# Designing a nanobody against a DPANN response regulator

The target, a response regulator from the DPANN group: MDEKGKILVAIVGSHVDTVTEISNYLETHGFKTVWAYLGNEAVPLCQSTHPDLIIMDVVMSGMGGFEVAKILPNQKFLFMTAMDELENKASTFRNSIGLIKKPIDFEELESKIKKHFKIPMKSIA

The starting nanobody, numbered sequentially along the chain: DVQLQASGGGSVQAGGSLRLSCVASQNISDFFGVGWYRQVPGSQRERVALIYLDRINYAGSVEGRFTISRDNAKNSIYLQMNNLKPEDSAVYYCRAQLRGSYWGQGTQVTVSS

Co-folded model of the target and the binder:
Amino acid sequence: MDEKGKILVAIVGSHVDTVTEISNYLETHGFKTVWAYLGNEAVPLCQSTHPDLIIMDVVMSGMGGFEVAKILPNQKFLFMTAMDELENKASTFRNSIGLIKKPIDFEELESKIKKHFKIPMKSIA
Amino acid sequence: DVQLQASGGGSVQAGGSLRLSCVASQNISDFFGVGWYRQVPGSQRERVALIYLDRINYAGSVEGRFTISRDNAKNSIYLQMNNLKPEDSAVYYCRAQLRGSYWGQGTQVTVSS
């Protein structure tokens, strides 16, 4: 958790606007965020900021998301990808809480995060 | 906790120029990223220009017209906006990333045709 008790979520992905959209959504829903655009940038970012969860694009040029997760075994990951066949590999990681398919459904994203942290979802219906 | 103070907004006619400034309360050389975003009423904040580490990224709608820069000695981030168009009218926000994400207050840019 960050200094004021807010959950800190790191977002790692190569599509700048997708990262911005996820960050904006989470910040308006009670989370703090940091982000990186490459796997090799994500490692030092996550080591210095200690996020409570890392939303990680699996397929990136250079260091991929699974490689980052091996380097950071004590940090928790929610993987994201457009590729269905990667779900089985994501599930082999002890530090994975799951996988979300792109394009991101923000209600699904929020639900997975709140379930992991045991935070009630507020319903308006 | 990082404080960001944005300034330089105003009203100009189409084709004009403005320069936005954003002063940080901490040494910006340590930041992972800095940038400018903009928002029109009823929409989400959209990316305008970013510096992440040493890489610069612009929204397509402003590329070639806007220039982001940073001056580490002055703890300042700038957005030079040239050849302004009415669709550039928005509230502009600076943003920085260190151990979290931090926003400056908005500065209004209004471009009349």
């Amino acid at each position: 958790m960050d200094e004021k008790g807010k959950i800190l979520v790191a977002i790692v992905g190569s599509h700048v606007d997708t990262v911005t959209e996820i960050s904006n959504y989470l910040e308006t829903h009670g989370f703090k965020t940091v982000w990186a655009y490459l796997g090799n940038e994500a490692v030092p970012l996550c080591q210095s900021t200690h996020p409570d969860l890392i939303i990680m694009d699996v397929v990136m040029s250079g260091m991929g998301g699974f490689e980052v997760a091996k380097i950071l075994p004590n940090q928790k990951f929610l993987f994201m990808t457009a590729m269905d066949e990667l779900e089985n590999k994501a599930s082999t990681f002890r530090n994975s809480i799951g996988l979300i398919k792109k394009p991101i459904d923000f209600e699904e994203l929020e639900s997975k995060i709140k379930k992991h942290f045991k935070i009630p979802m507020k319903s308006i219906a | 906790d990082v404080q960001l103070q944005a300034s330089g907004g105003g009203s100009v006619q189409a084709g004009g120029s403005l320069r936005l400034s954003c002063v940080a309360s901490q040494n910006i050389s340590d930041f992972f990223g800095v940038g400018w975003y903009r928002q029109v009423p009823g929409s989400q904040r959209e990316r305008v220009a970013l510096i992440y580490l040493d890489r610069i990224n612009y929204a397509g709608s402003v590329e070639g017209r806007f220039t982001i820069s940073r001056d580490n000695a002055k703890n300042s981030i700038y957005l030079q906006m040239n050849n302004l168009k009415p669709e550039d009218s928005a509230v502009y926000y600076c943003r920085a990333q260190l151990r979290g994400s931090y926003w400056g207050q908005g500065t209004q840019v209004t471009v009349s045709s």

All structures and binding outcomes here are computed predictions, not measurements.

## 1. L98Y

Q: What does L98Y do in the nanobody's CDR3?

A: Predicted affinity is higher, and this becomes the working design. The leucine only grazes target V34 and T49, and the tyrosine only T49, while binder S101 loses a backbone-to-backbone hydrogen bond with target T33. These contacts don't explain the gain.

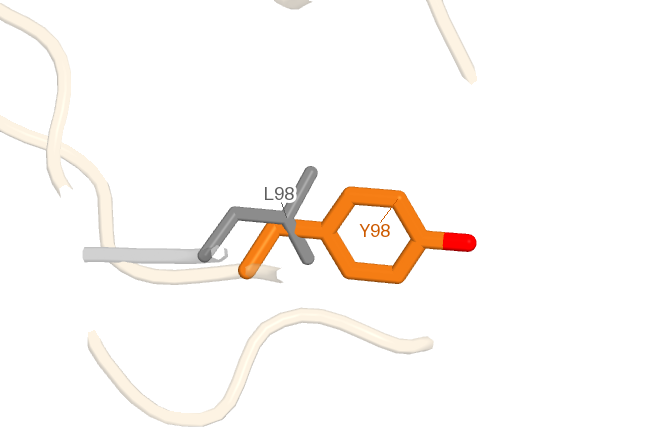
L98Y, with no target residue near enough to draw; close-ups show old side chains in gray, new ones in orange and target residues in blue. In every panel, a dashed line is a polar contact in that particular model; a bond that most other predictions lack is treated as absent in the text.

## 2. G100Y

Q: How does G100Y, also in CDR3, fare?

A: It is predicted to be neutral and is not kept. Glycine hardly reaches target V34, whereas tyrosine rests against target D2, L8 and K32. There seems to be room for a ring, though filling it brings no clear benefit.

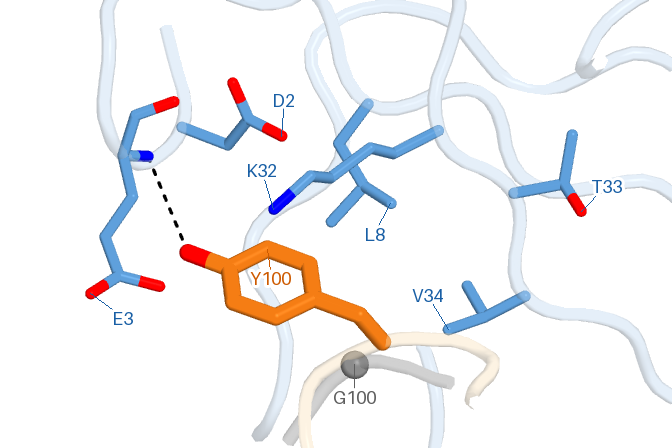
G100Y with target D2, L8 and K32.

## 3. L53F/S101D

Q: What about L53F/S101D, in CDR2 and CDR3?

A: The pair is expected to hurt badly, with no reliable complex modelled. L53 lay against target E41, while S101 bonded to target T33's backbone and touched W35. Aspartate near target E27 may be repelled, but the bulkier F53 could also be responsible.

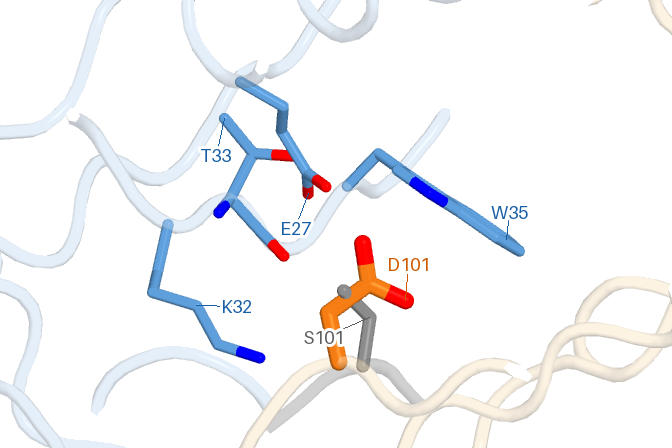
S101D with target E27, T33 and W35.

## 4. F32L/N57Y

Q: What follows from F32L/N57Y, in CDR1 and CDR2?

A: Predicted affinity is about the same, so neither is kept. Leucine gives up most of phenylalanine's contact with target P44 and L45. Tyrosine covers target V16 and Y37, where asparagine only brushed V16. Loss and gain may cancel.

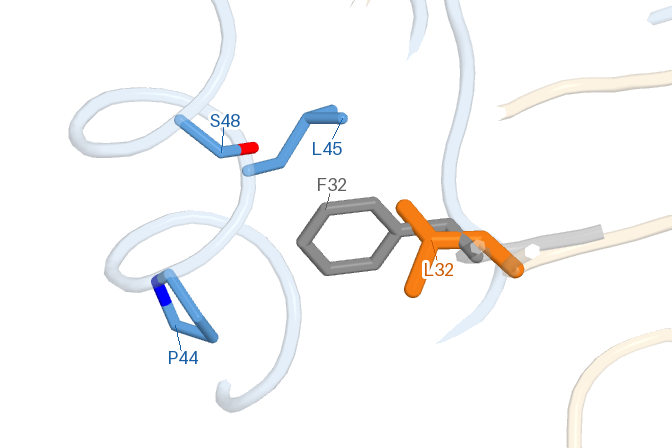
F32L with target P44, L45 and S48.

## 5. F32L/Y52R

Q: And F32L/Y52R, with its arginine in CDR2?

A: Predicted affinity is far lower. L32 again makes only faint contact. Like Y52, arginine hydrogen-bonds to target W35's backbone and lies along W35, A36 and Y37, and it adds a salt bridge to target E41. Since F32L was tolerated in candidate 4, losing the tyrosine ring is the likelier cause.

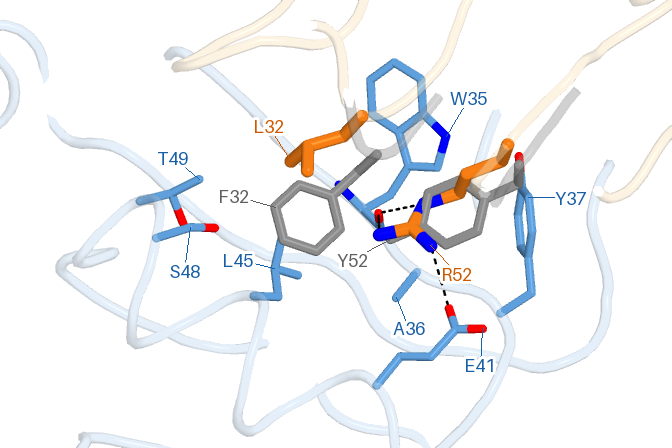
F32L/Y52R with target W35, Y37, E41 and L45.

## 6. F32D/Y52M

Q: What happens with F32D/Y52M?

A: This is predicted to be strongly deleterious, and the binding pose becomes uncertain. Aspartate puts a charge where F32 met nonpolar target P44 and L45. Methionine lacks the ring and hydroxyl that Y52 offered target W35. Either could be costly.

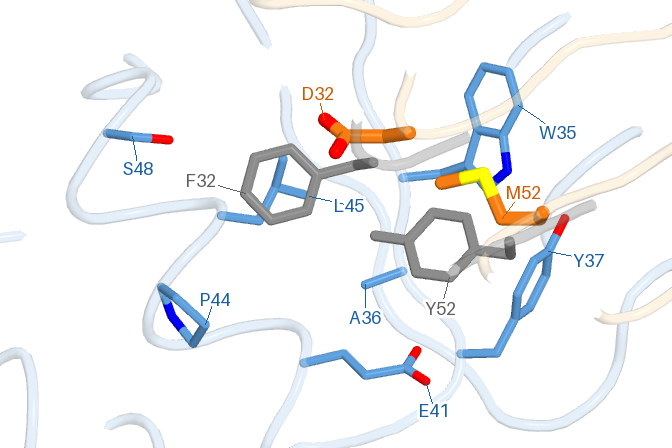
F32D/Y52M with target W35, P44 and L45.

## 7. R55G

Q: What is the effect of R55G in CDR2?

A: Predicted affinity drops sharply, with no dependable pose. R55 formed a salt bridge with target E41, which glycine cannot do. That pairing probably anchors the loop, though glycine's flexibility may also matter.

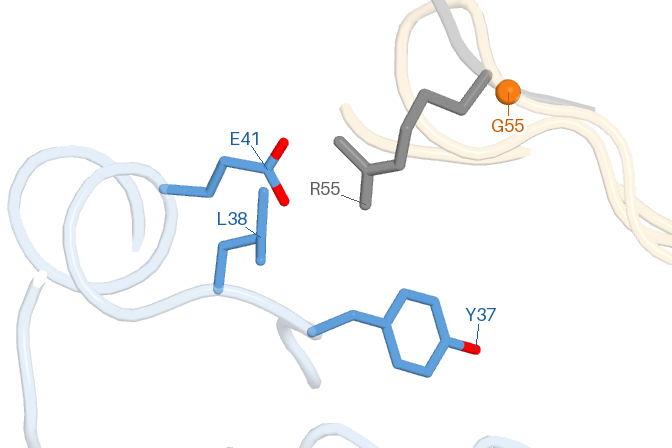
R55G with target Y37, L38 and E41.

## 8. Y52D/R55K

Q: How does CDR2 take Y52D/R55K?

A: A large loss is predicted, and the complex cannot be placed with confidence. Aspartate replaces a well-packed ring with negative charge near target E41. Lysine keeps the charge R55 offered E41 but has less reach. Their effects cannot be separated.

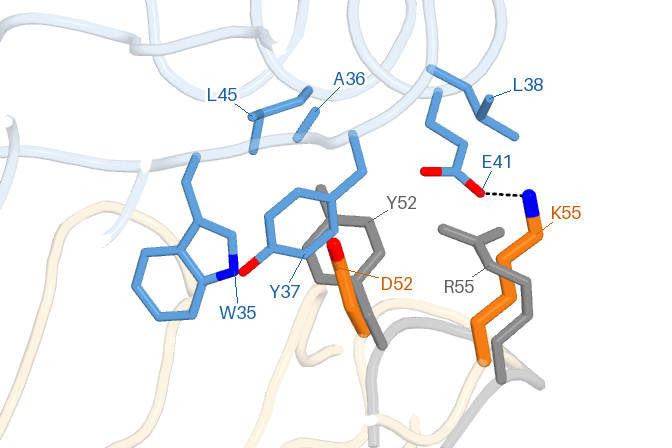
Y52D/R55K with target W35, Y37 and E41.

## 9. L50V/Y52F

Q: What does L50V/Y52F do in the same loop?

A: Predicted affinity is much lower, with no trustworthy pose. L50 only skimmed target V16 and Y37. Phenylalanine keeps Y52's ring but lacks the hydroxyl to bond with target W35's backbone. That is a plausible cause, although the shorter V50 may contribute.

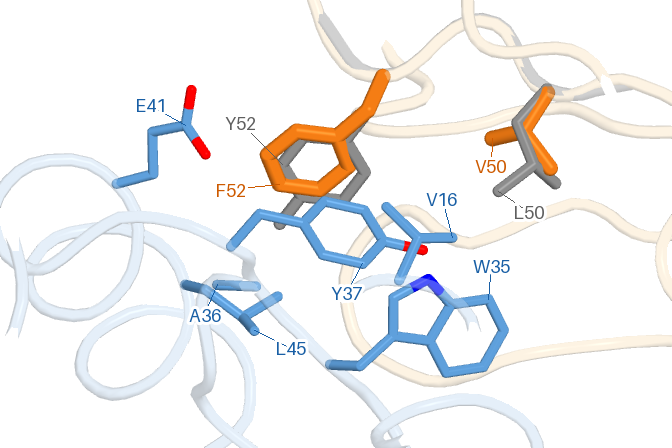
L50V/Y52F laid onto the working design's pose, with target V16, W35 and Y37.

## 10. R95K

Q: What comes of R95K in CDR3?

A: It is expected to hurt greatly. Lysine retains arginine's salt bridge to target E27 and contact with W35, but loses the hydrogen bond to target S23. Binder S101 also slips off W35. Positive charge alone seems insufficient here.

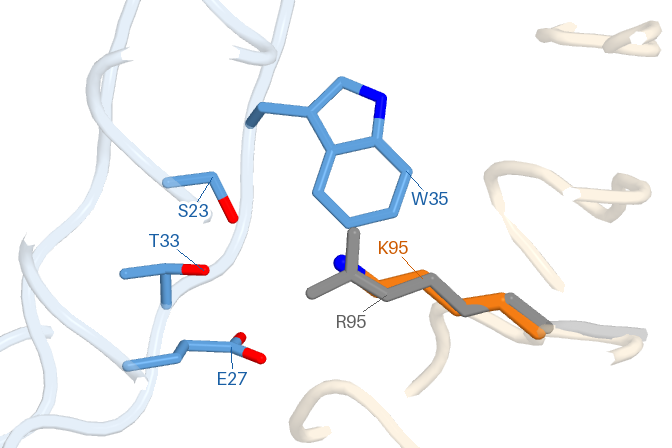
R95K with target S23, E27 and W35.

## 11. R95L

Q: And R95L?

A: Predicted affinity is lower, though less so than with lysine. Leucine still touches target W35 but bonds to neither S23 nor E27. In the framework, binder R45 and R47 lose their bonds to target N24 and D17, while binder Y37 gains hydrogen bonds to target W35 and Y37. This rearrangement may soften the loss.

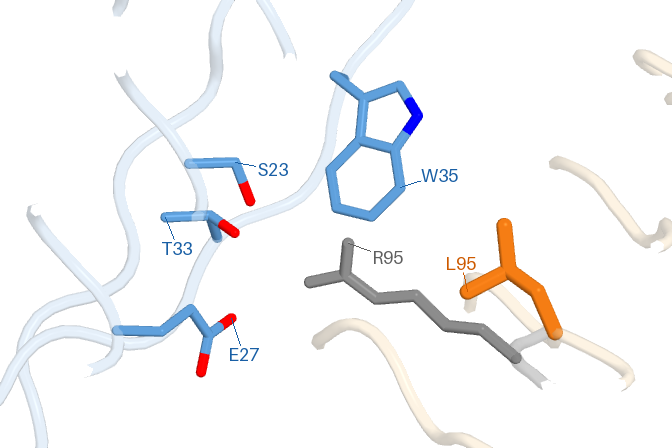
R95L with target S23, E27 and W35.

## 12. R55K/R95I

Q: How does R55K/R95I fare?

A: The pair is predicted to be highly deleterious, leaving the pose unresolved. Isoleucine cannot make R95's polar bonds to target S23 and E27, and lysine may serve target E41 less well than R55. Neither effect is isolated.

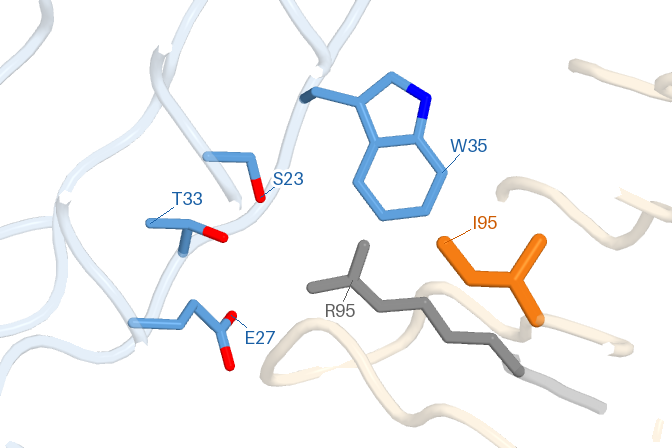
R95I with target S23, E27 and W35.

## 13. F32Y/R99K

Q: What about F32Y/R99K, in CDR1 and CDR3?

A: Predicted affinity hardly moves, and the working design stays. Y32 keeps contact with target L45 and trades P44 for a hydrogen bond to target S48. Arginine and lysine at binder position 99 both merely brush the target near T49.

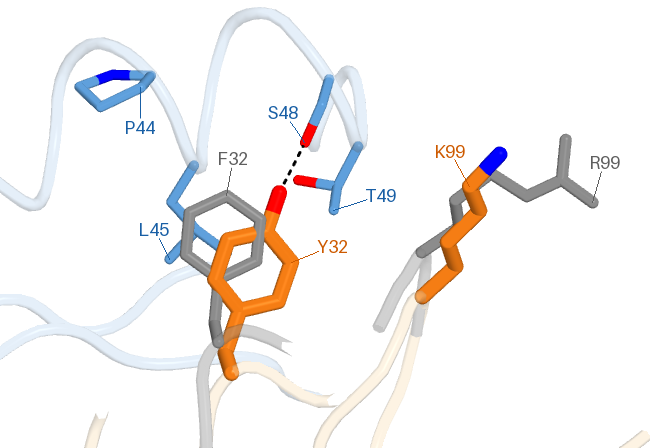
F32Y/R99K with target L45, S48 and T49.

## 14. Y52W/L53S

Q: What does Y52W/L53S do to CDR2?

A: It is expected to hurt. Tryptophan still meets target A36, Y37 and E41 but loses Y52's hydrogen bond and packing with target W35. Serine bonds to E41, where leucine packed. Binder R95 also loses target S23, so the larger ring may disturb the wider fit.

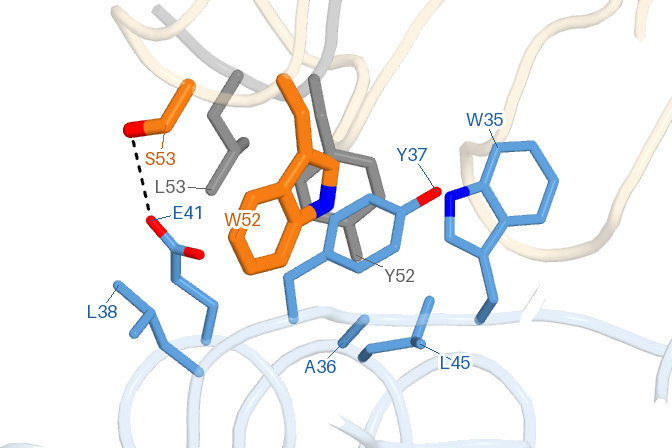
Y52W/L53S with target W35, Y37 and E41.

## 15. R99G

Q: What is the effect of R99G in CDR3?

A: Predicted affinity is lower. Arginine only grazes target L8, S48 and T49, and glycine V34 and T49, so the contacts offer little explanation. Glycine may loosen the loop.

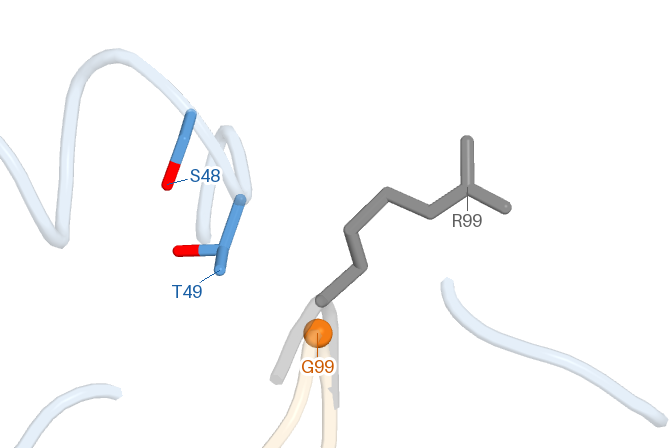
R99G with target S48 and T49.

## 16. F32P/R55N

Q: What follows from F32P/R55N?

A: Predicted affinity falls steeply, and no credible pose emerges. Proline removes the ring against target P44 and L45 and constrains CDR1. Asparagine cannot form R55's salt bridge with target E41, which, judging from R55G, could be enough.

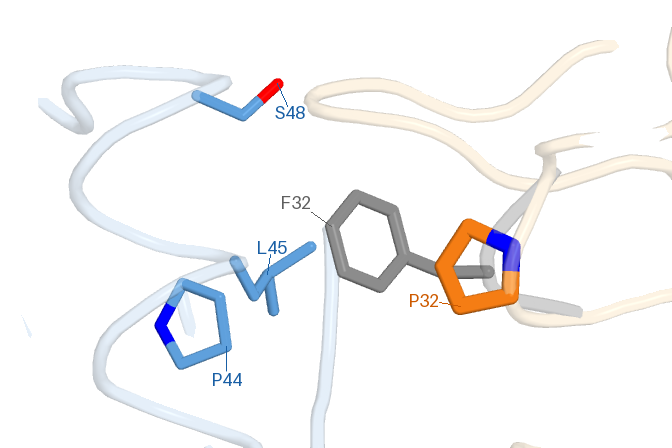
F32P laid onto the working design's pose, with target P44, L45 and S48.

## 17. F32Y/L50Q

Q: How does F32Y/L50Q, in CDR1 and CDR2, fare?

A: It is predicted to be beneficial, and both replacements join L98Y in the working design. Y32 exchanges packing on target P44 and L45 for a hydrogen bond to S48. Where leucine made little contact, Q50 hydrogen-bonds to target W35 and Y37 and rests on Y37. Candidate 13 was neutral with F32Y, which hints at glutamine's amide as the source, but neither replacement is tested alone.

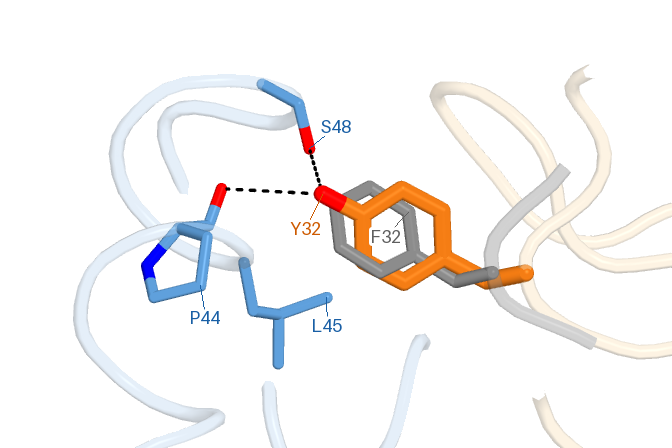
F32Y with target P44, L45 and S48.

## 18. Q97N/G100F

Q: What does Q97N/G100F do in CDR3?

A: Predicted affinity is higher, and both are carried forward. The shorter asparagine lets go of target V34 but keeps its packing and backbone hydrogen bond with W35. F100 lies against target K32, which glycine did not reach. Binder S101 regains its backbone pairing with target T33, and binder Y32 returns to target L45. The loop may sit better, but the credit cannot be divided.

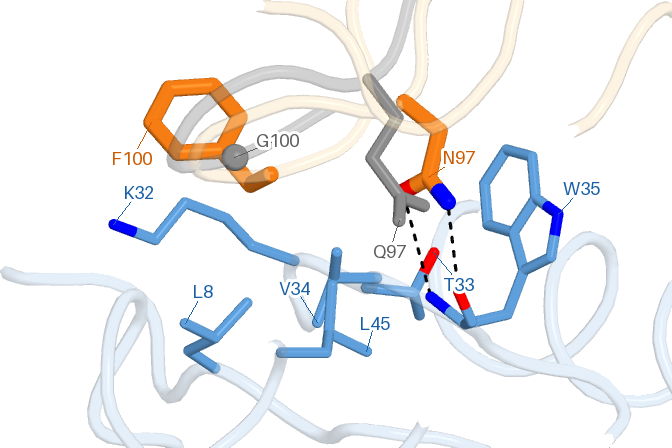
Q97N/G100F with target K32, V34 and W35.

## 19. R95Y

Q: What happens with R95Y in CDR3?

A: It is predicted to be severely deleterious, with no reliable pose. Tyrosine cannot reproduce arginine's salt bridge to target E27, and its rigid ring may fit poorly beside target S23 and W35. The working design stays.

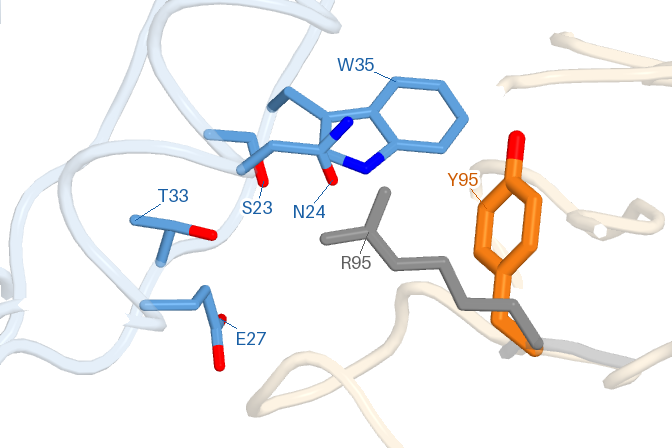
R95Y with target S23, E27 and W35.

## The final design

Candidate 18 is the best overall, carrying F32Y/L50Q/Q97N/L98Y/G100F. Its predicted affinity is far higher than the starting nanobody's, and its interface is modelled with confidence.

Its sequence: DVQLQASGGGSVQAGGSLRLSCVASQNISDFYGVGWYRQVPGSQRERVAQIYLDRINYAGSVEGRFTISRDNAKNSIYLQMNNLKPEDSAVYYCRANYRFSYWGQGTQVTVSS

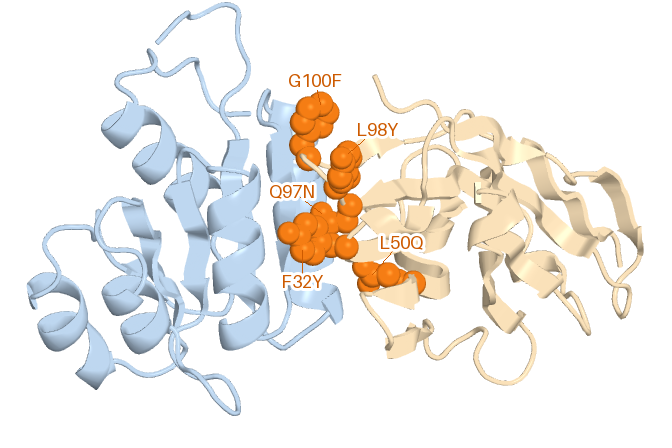
The final complex, with the target in pale blue, the binder in pale orange and changed side chains as orange spheres.

## What this target wants from a binder

The predictions favor a binder gathered around target W35. Binder Y52 and N97 pack on it and hydrogen-bond to its backbone, Q50 bonds to it and to target Y37, and S101 pairs with target T33.

They also favor arginines facing the target's acidic residues: R55 at E41, and R95 at E27, where it also reaches S23 and W35. In the framework, binder R47 pairs with target D17, R45 bonds to N24 and W103 to E27, though these positions were never varied.

The edges look more permissive. The favored combination has tyrosines at binder positions 32 and 98 and phenylalanine at 100, but extra contact alone does not ensure a predicted gain.

The predictions argue against replacing R95, even with lysine, and against glycine at binder positions 55 and 99. Every candidate that changed Y52 or R55 also fared worse, although most carried a second replacement, so both are best left in place.